# Changing a nanobody against a MerR family regulator

The target is a MerR family DNA-binding transcriptional regulator from a Myxococcales bacterium.

Target sequence: MANSDSPKLTLDLDEAPRWITTAEAAQIARVTVRTVRRWISVGYIRASKPAGGRVLIDRDSLRAFIEDSAA

Starting nanobody, numbered sequentially rather than by an antibody scheme: QVQLAETGGGLVQPGGARTLSCAASESISSFFLMGWYRQAPGKPRELVAEILRRGRTVYGDSLKGRFTISRDNAANTVNLQMNNLAPEDTALYYCNAFRFTSRGSADYWGQGTQVTVSS

Computed backbone of the complex, before any changes:
Amino acid sequence: MANSDSPKLTLDLDEAPRWITTAEAAQIARVTVRTVRRWISVGYIRASKPAGGRVLIDRDSLRAFIEDSAA
Amino acid sequence: QVQLAETGGGLVQPGGARTLSCAASESISSFFLMGWYRQAPGKPRELVAEILRRGRTVYGDSLKGRFTISRDNAANTVNLQMNNLAPEDTALYYCNAFRFTSRGSADYWGQGTQVTVSS
Repeated sequence: MANSDSPKLTLDLDEAPRWITTAEAAQIARVTVRTVRRWISVGYIRASKPAGGRVLIDRDSLRAFIEDSAA
Repeated sequence: QVQLAETGGGLVQPGGARTLSCAASESISSFFLMGWYRQAPGKPRELVAEILRRGRTVYGDSLKGRFTISRDNAANTVNLQMNNLAPEDTALYYCNAFRFTSRGSADYWGQGTQVTVSS
């Protein structure tokens, strides 16, 4: 059985860093990375891509979207 | 298992209007969001409009306020009013519905309805 070496990331939104990866966002929301990318492109959640870095997601914007709260 | 059925497509003259409807086989209130996407030949699928369960709406950037999404709970449909149509609006329009589930999430797509704006 092939196992991933990556530990499973189980993040509580209240304990997560302010900026999280697309993989972490997907795990928290229990959706695919593709779904997270769609949410970014639509503008539901805020993302930033520092020069030379990877896309990072504002965890507070993710919480607001998932809870369907008025921001 | 959820089925989404689009209606209202067809040929329309430039400047014309058209309403698309998406009927769902379950209550539309069971979805976190529903919406419309479109795909023209040779182009990626793009957002047209979405409506969240609590009524927030989001529109694609290129629509310039010409389109309006709404819910009709009595008909159990999500509707897209399209005004001032232009040839660049020619596309296959897809209904989408999304919800969270106990095991993750579910994403449903209709087969699409063609809107063709004559040049």

Every structure and binding outcome here comes from computational prediction, and none has been measured.

## V58P

The first mutant carries V58P in CDR2, and predicted affinity falls sharply. The original valine rests against the target's V42 and Y44, a good match for a small hydrophobic side chain. With proline, the model finds no reliable placement for the nanobody. Proline is also nonpolar, but it restricts the backbone and lacks an amide hydrogen, which may distort this strand. The starting sequence remains the working design.

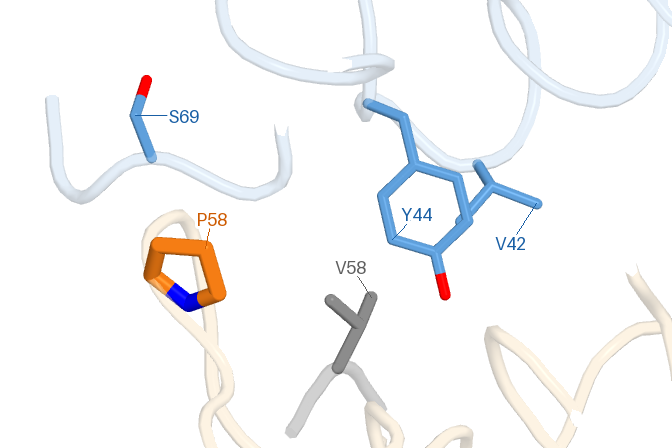
V58P is overlaid on the earlier pose near target V42, Y44 and S69, with the old side chain gray, the new one orange and target residues blue. In every panel, a dashed line is a polar contact in that particular model; a bond that most other predictions lack is treated as absent in the text.

## E50K and D107Y

With E50K in CDR2 and D107Y in CDR3, predicted binding is much weaker. The binder's E50 accepts a hydrogen bond from target Y44, while its D107 forms a salt bridge with target R38. One change reverses a negative charge and the other removes one, and no convincing complex emerges. Either could be responsible.

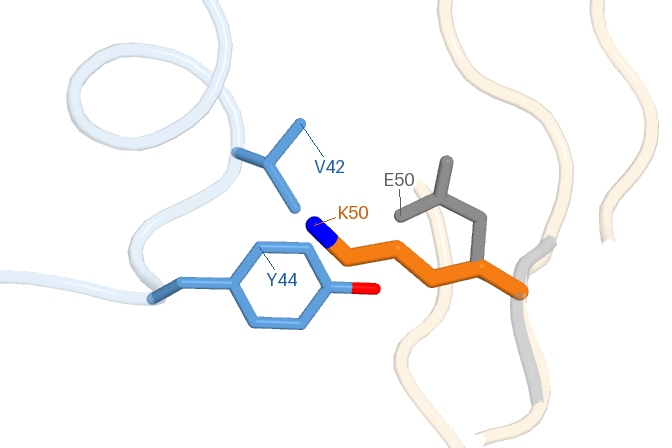
E50K is superimposed on the earlier pose beside target V42 and Y44.

## F98Y and F100S

Changing CDR3 with F98Y and F100S puts the mutant far behind in the prediction. In the working design, F98 lies against target T35 and W39, and F100 against target V31, W39 and I66. The mutant cannot be placed with confidence. Adding a hydroxyl to one ring and removing the other plausibly spoils the fit to this largely nonpolar patch, though the effects cannot be separated.

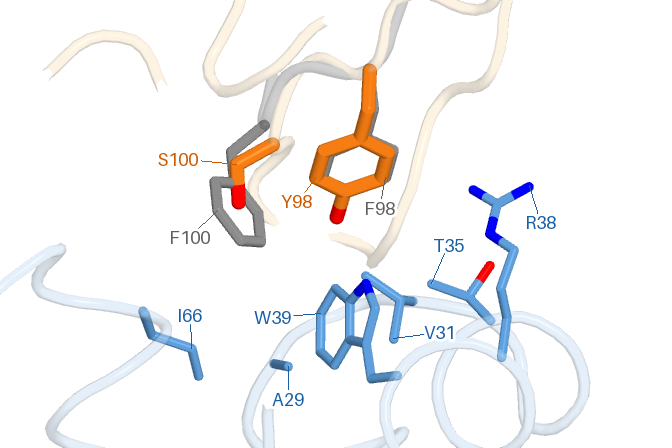
F98Y and F100S are laid onto the earlier pose among target V31, T35, W39 and I66.

## E50F

On its own, E50F underperforms badly in silico. The binder's glutamate both touches target Y44 and hydrogen-bonds to it, whereas the mutant has no dependable binding geometry. An aromatic ring may look like a natural partner for tyrosine, but phenylalanine is bulkier and cannot replace that bond. Like the mutant containing E50K, this suggests that the position needs an acceptor.

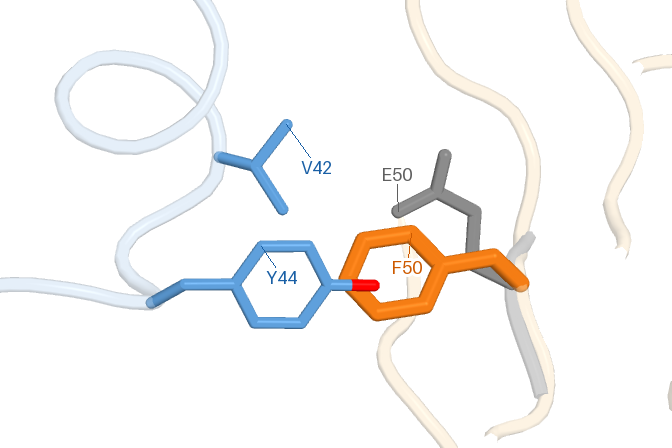
E50F appears on the earlier pose next to target V42 and Y44.

## S105T and D107E

The CDR3 pair S105T and D107E makes the nanobody much less likely to bind, by the model. Beforehand, S105 only grazes target R30 and V31, and D107 pairs with target R38. Afterward, the pose is too uncertain to read. Each change adds just one carbon, so this loop may be sensitive to shape, but the pair does not reveal at which position.

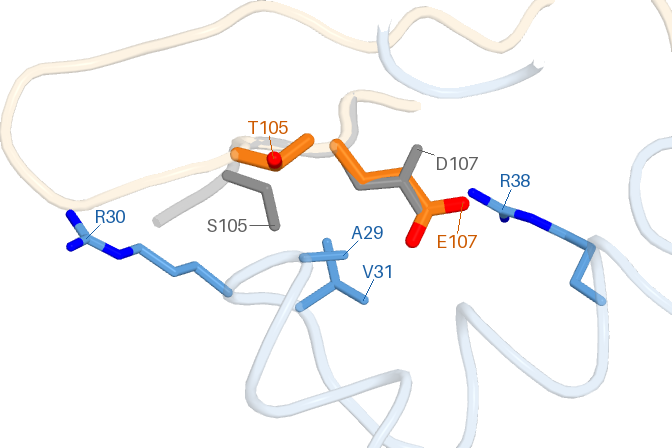
S105T and D107E are overlaid on the earlier pose with target R30, V31 and R38.

## N96S and F98Y

Predicted affinity drops steeply when N96S accompanies F98Y. The binder's N96 makes only marginal contact with target R38, while F98 sits against target T35 and W39. No trustworthy pose remains. Both mutants containing F98Y have now fared poorly, which casts suspicion on the added hydroxyl, but neither isolates it. N96 might instead help support the base of CDR3.

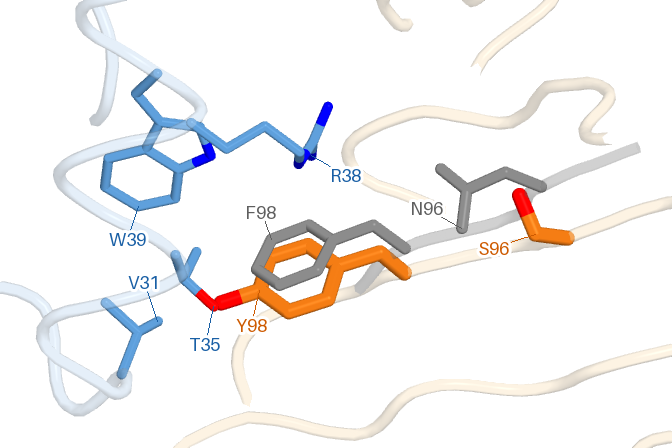
F98Y and N96S are shown with target V31, T35, R38 and W39.

## L33I and S105G

Combining L33I in CDR1 with S105G in CDR3 makes predicted binding stronger. Isoleucine keeps leucine's contact with target Y44. Where serine only brushed the surface, G105 now forms a hydrogen bond between its own backbone and that of target R30, perhaps because glycine lets the loop bend closer.

Other contacts shift too. The binder's R53 gains hydrogen bonds to the backbone of target S69 and A71, and F100 reaches target S69. Meanwhile, binder F32 leaves target I66, L47 leaves target V42, and R54 loses its bond to the backbone of target D68. Neither change can take sole credit, and both enter the working design.

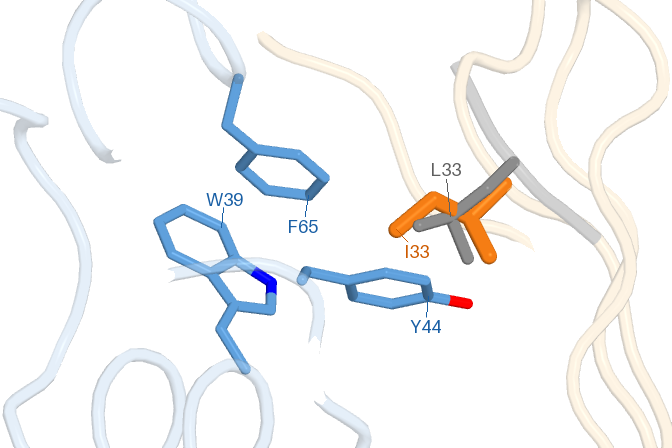
L33I is shown among target W39, Y44 and F65.

## R54N

Against this new working design, R54N in CDR2 comes out behind in the prediction. Here the arginine forms a salt bridge with target D68 and leans on target A71. Asparagine keeps no consistent contact, and the neighboring binder R53 loses its bond to the backbone of target A71. The shorter, neutral side chain probably lacks both the reach and the charge this site favors, so R54 stays.

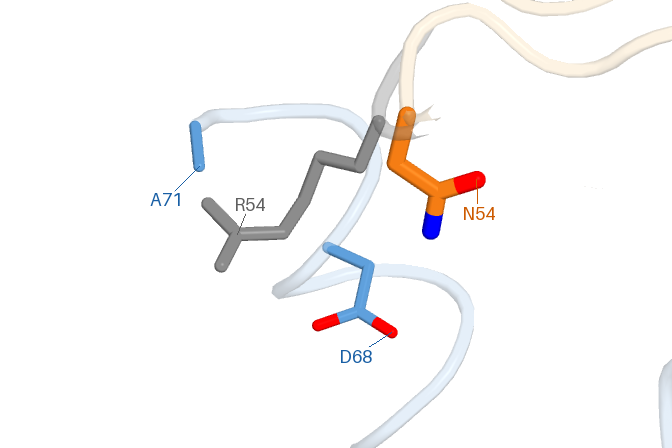
R54N is drawn beside target D68 and A71.

## F98N

The single change F98N greatly weakens predicted binding. In the working design, the phenylalanine ring nestles against target V31 and W39. With a small polar amide in its place, the model cannot settle on a complex. Because nothing else changes, this is direct evidence that position 98 matters, most likely by covering the target's hydrophobic surface.

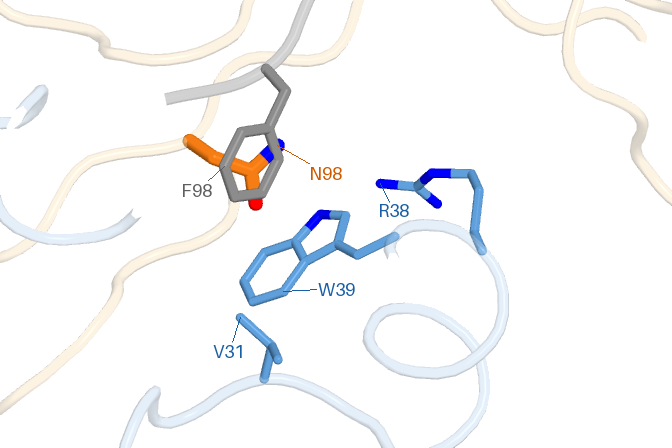
F98N is shown near target V31, R38 and W39.

## V58N and R103V

A mutant with V58N and R103V falls far behind in the prediction. The binder's V58 contacts target V42 and Y44, whereas R103 only skims target R30. The mutant's placement is unreliable. Putting a polar amide against a nonpolar patch is a plausible cause, although this pair alone cannot clear R103V.

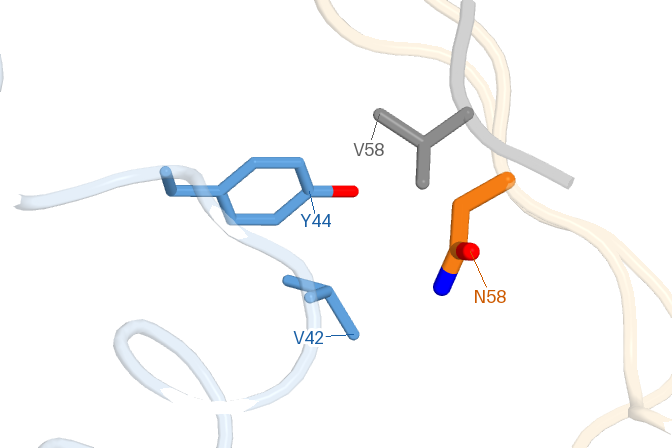
V58N is pictured with target V42 and Y44.

## R53K and R103V

Pairing R53K with R103V leaves predicted affinity essentially unchanged. Lysine loses arginine's hydrogen bonds to the backbone of target S69 and A71 and hardly reaches either residue. However, V103 makes a backbone hydrogen bond with target R30, and binder Y37 gains a hydrogen bond to target R38, so losses and gains may cancel. Tolerance of R103V here also points toward V58N as the previous mutant's problem. Neither change is kept.

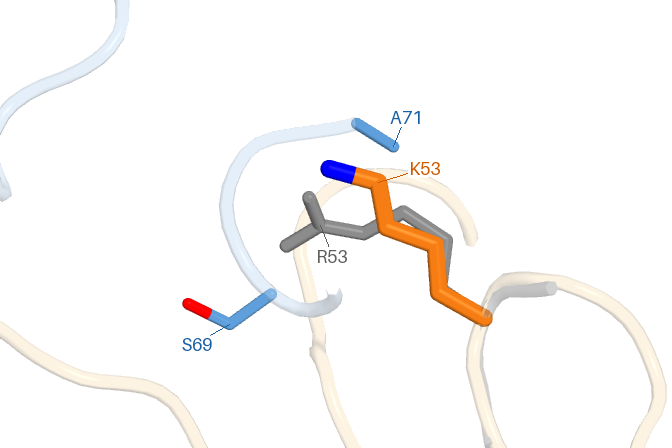
R53K is shown near target S69 and A71, with the old binder laid onto the new pose.

## D107E

With D107E alone, predicted affinity rises. Aspartate and glutamate both form a salt bridge with target R38, so the contacts do not explain the gain, though the longer side chain may meet the arginine at a better angle.

The earlier loss with S105T and D107E may therefore reflect the threonine, or the different background before L33I and S105G. A change from a losing pair can still help in another setting. E107 joins the working design.

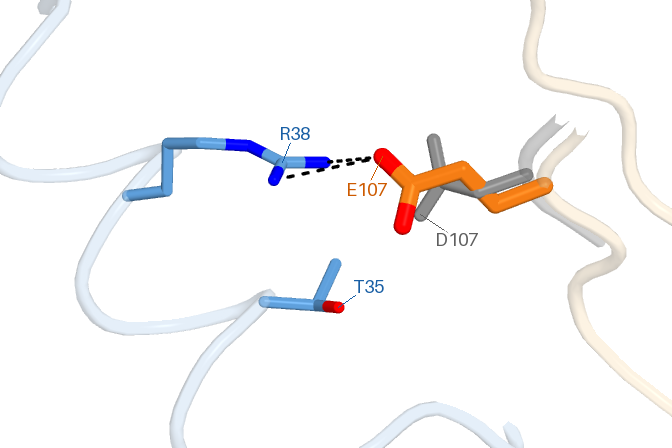
D107E is drawn with target T35 and R38.

## F32D

Introducing F32D in CDR1 makes the nanobody far less likely to bind, by the model. Phenylalanine spans target F65, D68 and S69, but aspartate retains only S69. Added packing of binder R54 against target D68, and of F100 against target I66, does not compensate. The likely costs are the lost aromatic contact and a negative charge placed near the target's acidic D68.

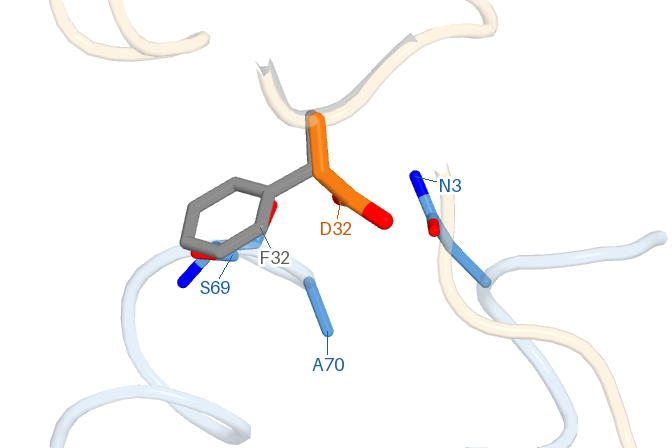
F32D appears with target N3, S69 and A70, with the old binder superimposed on the new pose.

## L52F and R54S

Together, the CDR2 changes L52F and R54S underperform severely in silico. The binder's L52 fits against target Y44, while R54 pairs with target D68 and touches A71. The mutant yields no credible pose. Serine cannot maintain the salt bridge, echoing R54N, and the larger phenylalanine may crowd the target's tyrosine. Their separate contributions are unknown.

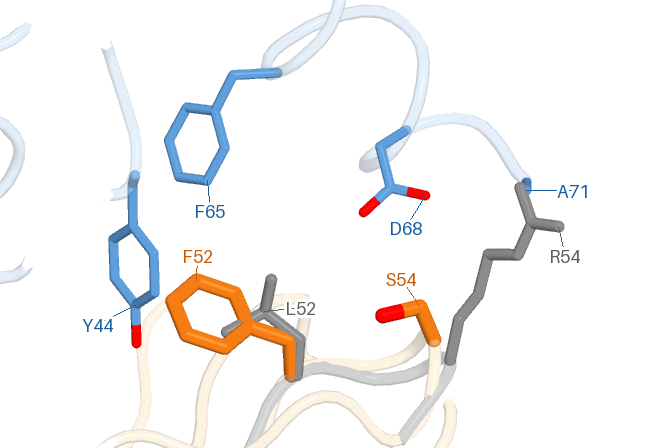
L52F and R54S are placed on the earlier pose near target Y44, F65, D68 and A71.

## S102N and G105R

Predicted binding is far weaker with S102N and G105R in CDR3. Both original residues hold target R30 through hydrogen bonds involving backbone, and the mutant has no well-defined position on the target. Such bonds depend on loop shape, which replacing glycine could disturb. Arginine also brings positive charge close to target R30, though S102N may share the blame.

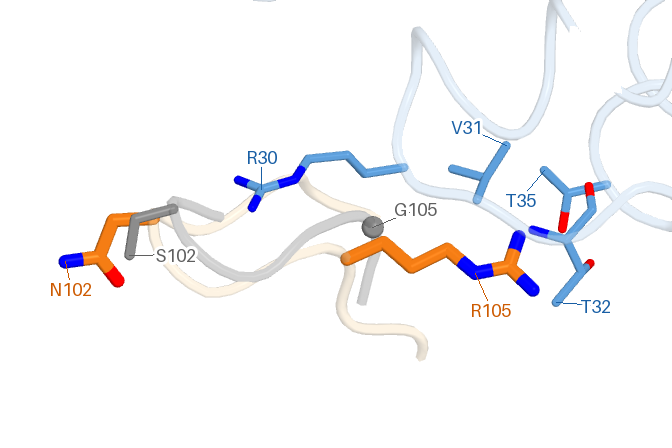
G105R and S102N are overlaid on the earlier pose beside target R30, V31, T32 and T35.

## R53G and V58P

When R53G is combined with V58P, predicted affinity falls a long way. Glycine gives up arginine's hydrogen bond to the backbone of target S69 and makes no lasting contact. Proline still touches target V42 and Y44, as valine does. Since V58P was already damaging alone, it may impose a backbone cost that contacts do not reveal, with the loss of binder R53 possibly adding to it.

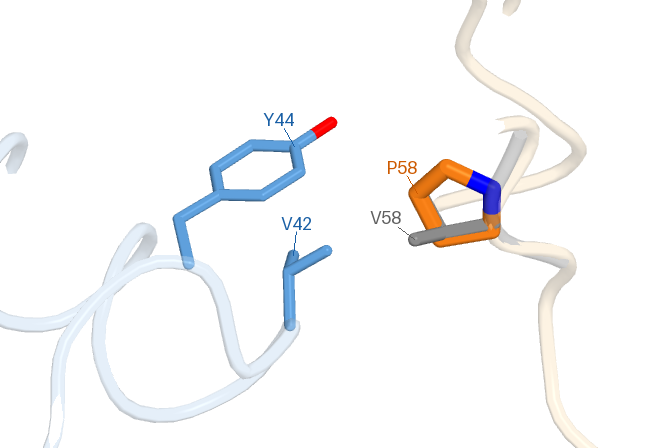
V58P is shown against target V42 and Y44.

## L52M and S102M

The mutant bearing L52M and S102M comes out behind in the prediction. M52 preserves the contact with target Y44 and adds target F65, which binder I33 now touches too. M102 retains the backbone hydrogen bond to target R30. These contacts do not account for the decline. Holding flexible methionines in place may carry a cost, and extra contact evidently does not guarantee a better prediction.

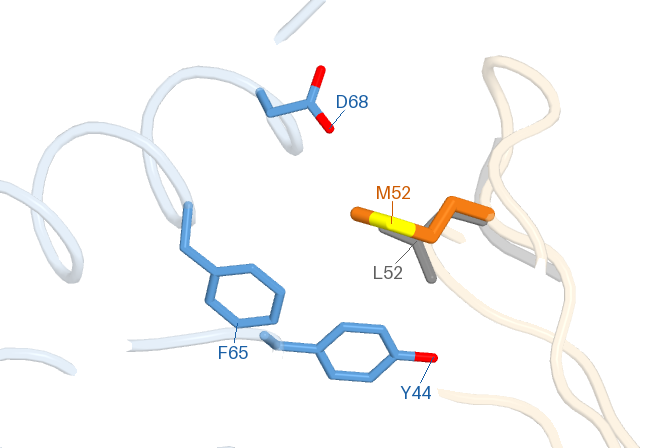
L52M is drawn among target Y44, F65 and D68.

## R56L and G105Y

With R56L in CDR2 and G105Y in CDR3, predicted affinity drops heavily. The binder's R56 hydrogen-bonds to the backbone of target G43 and lies along target Y44, while G105 bonds to the backbone of target R30. The model cannot position the mutant reliably. Leucine's side chain cannot donate a hydrogen bond, and tyrosine may obstruct the close approach that glycine allows. Either or both could matter.

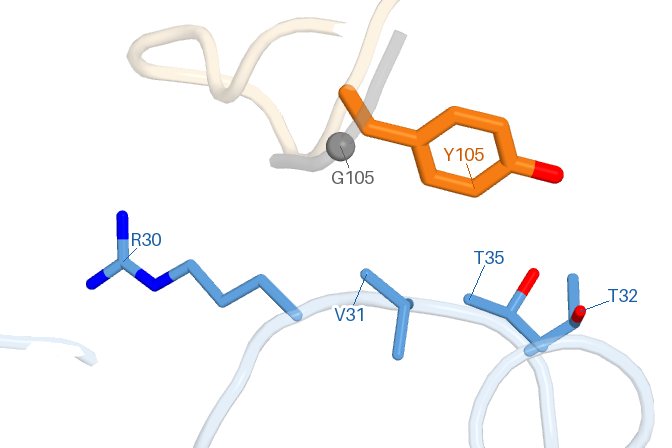
G105Y is laid onto the earlier pose near target R30, V31, T32 and T35.

## The final design: L33I, S105G and D107E

The best design carries L33I, S105G and D107E. Its predicted binding is much stronger than that of the starting nanobody, although confidence in the modelled interface is only moderate.

Final sequence: QVQLAETGGGLVQPGGARTLSCAASESISSFFIMGWYRQAPGKPRELVAEILRRGRTVYGDSLKGRFTISRDNAANTVNLQMNNLAPEDTALYYCNAFRFTSRGGAEYWGQGTQVTVSS

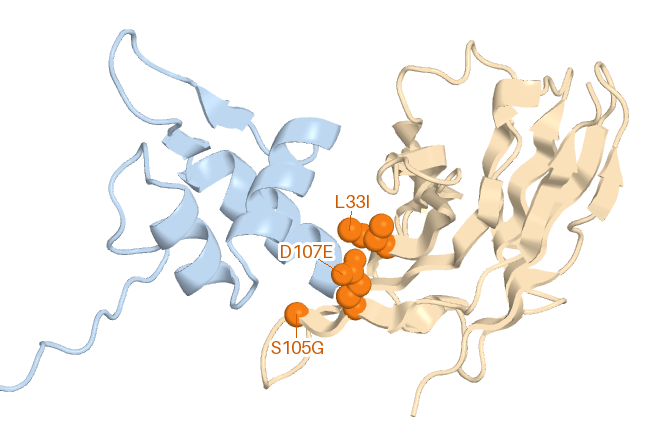
The whole final complex shows the target in pale blue and the binder in pale orange, with side chains that differ from the start as orange spheres.

## What this target wants from a binder

The predictions favor a hydrophobic center. Binder F98 and F100 cover target W39, and F32 meets target F65. Single changes support keeping the rings at 32 and 98, while the evidence for 100 comes from a pair. Around target Y44 and V42, the favored arrangement uses the binder's aliphatic I33, L47, L52 and V58, with E50 accepting a hydrogen bond from the tyrosine.

Around that center, the model prefers complementary charges with enough reach: glutamate at 107 for target R38, and arginine at 54 for target D68. Binder R53 and R56 bond to the target's backbone, although lysine at 53 is tolerated alongside R103V. Near target R30, binder S102 and G105 supply backbone hydrogen bonds, and glycine appears to suit position 105 best, though it was only varied in pairs.

The predictions argue against small polar or charged replacements for the binder's interface phenylalanines, proline or asparagine at 58, losing the acceptor at 50, and shortening R54. Bulky residues at 105 also look risky. The changes they reward are modest ones that preserve the packing and charge pairing while adjusting shape, reach or backbone freedom.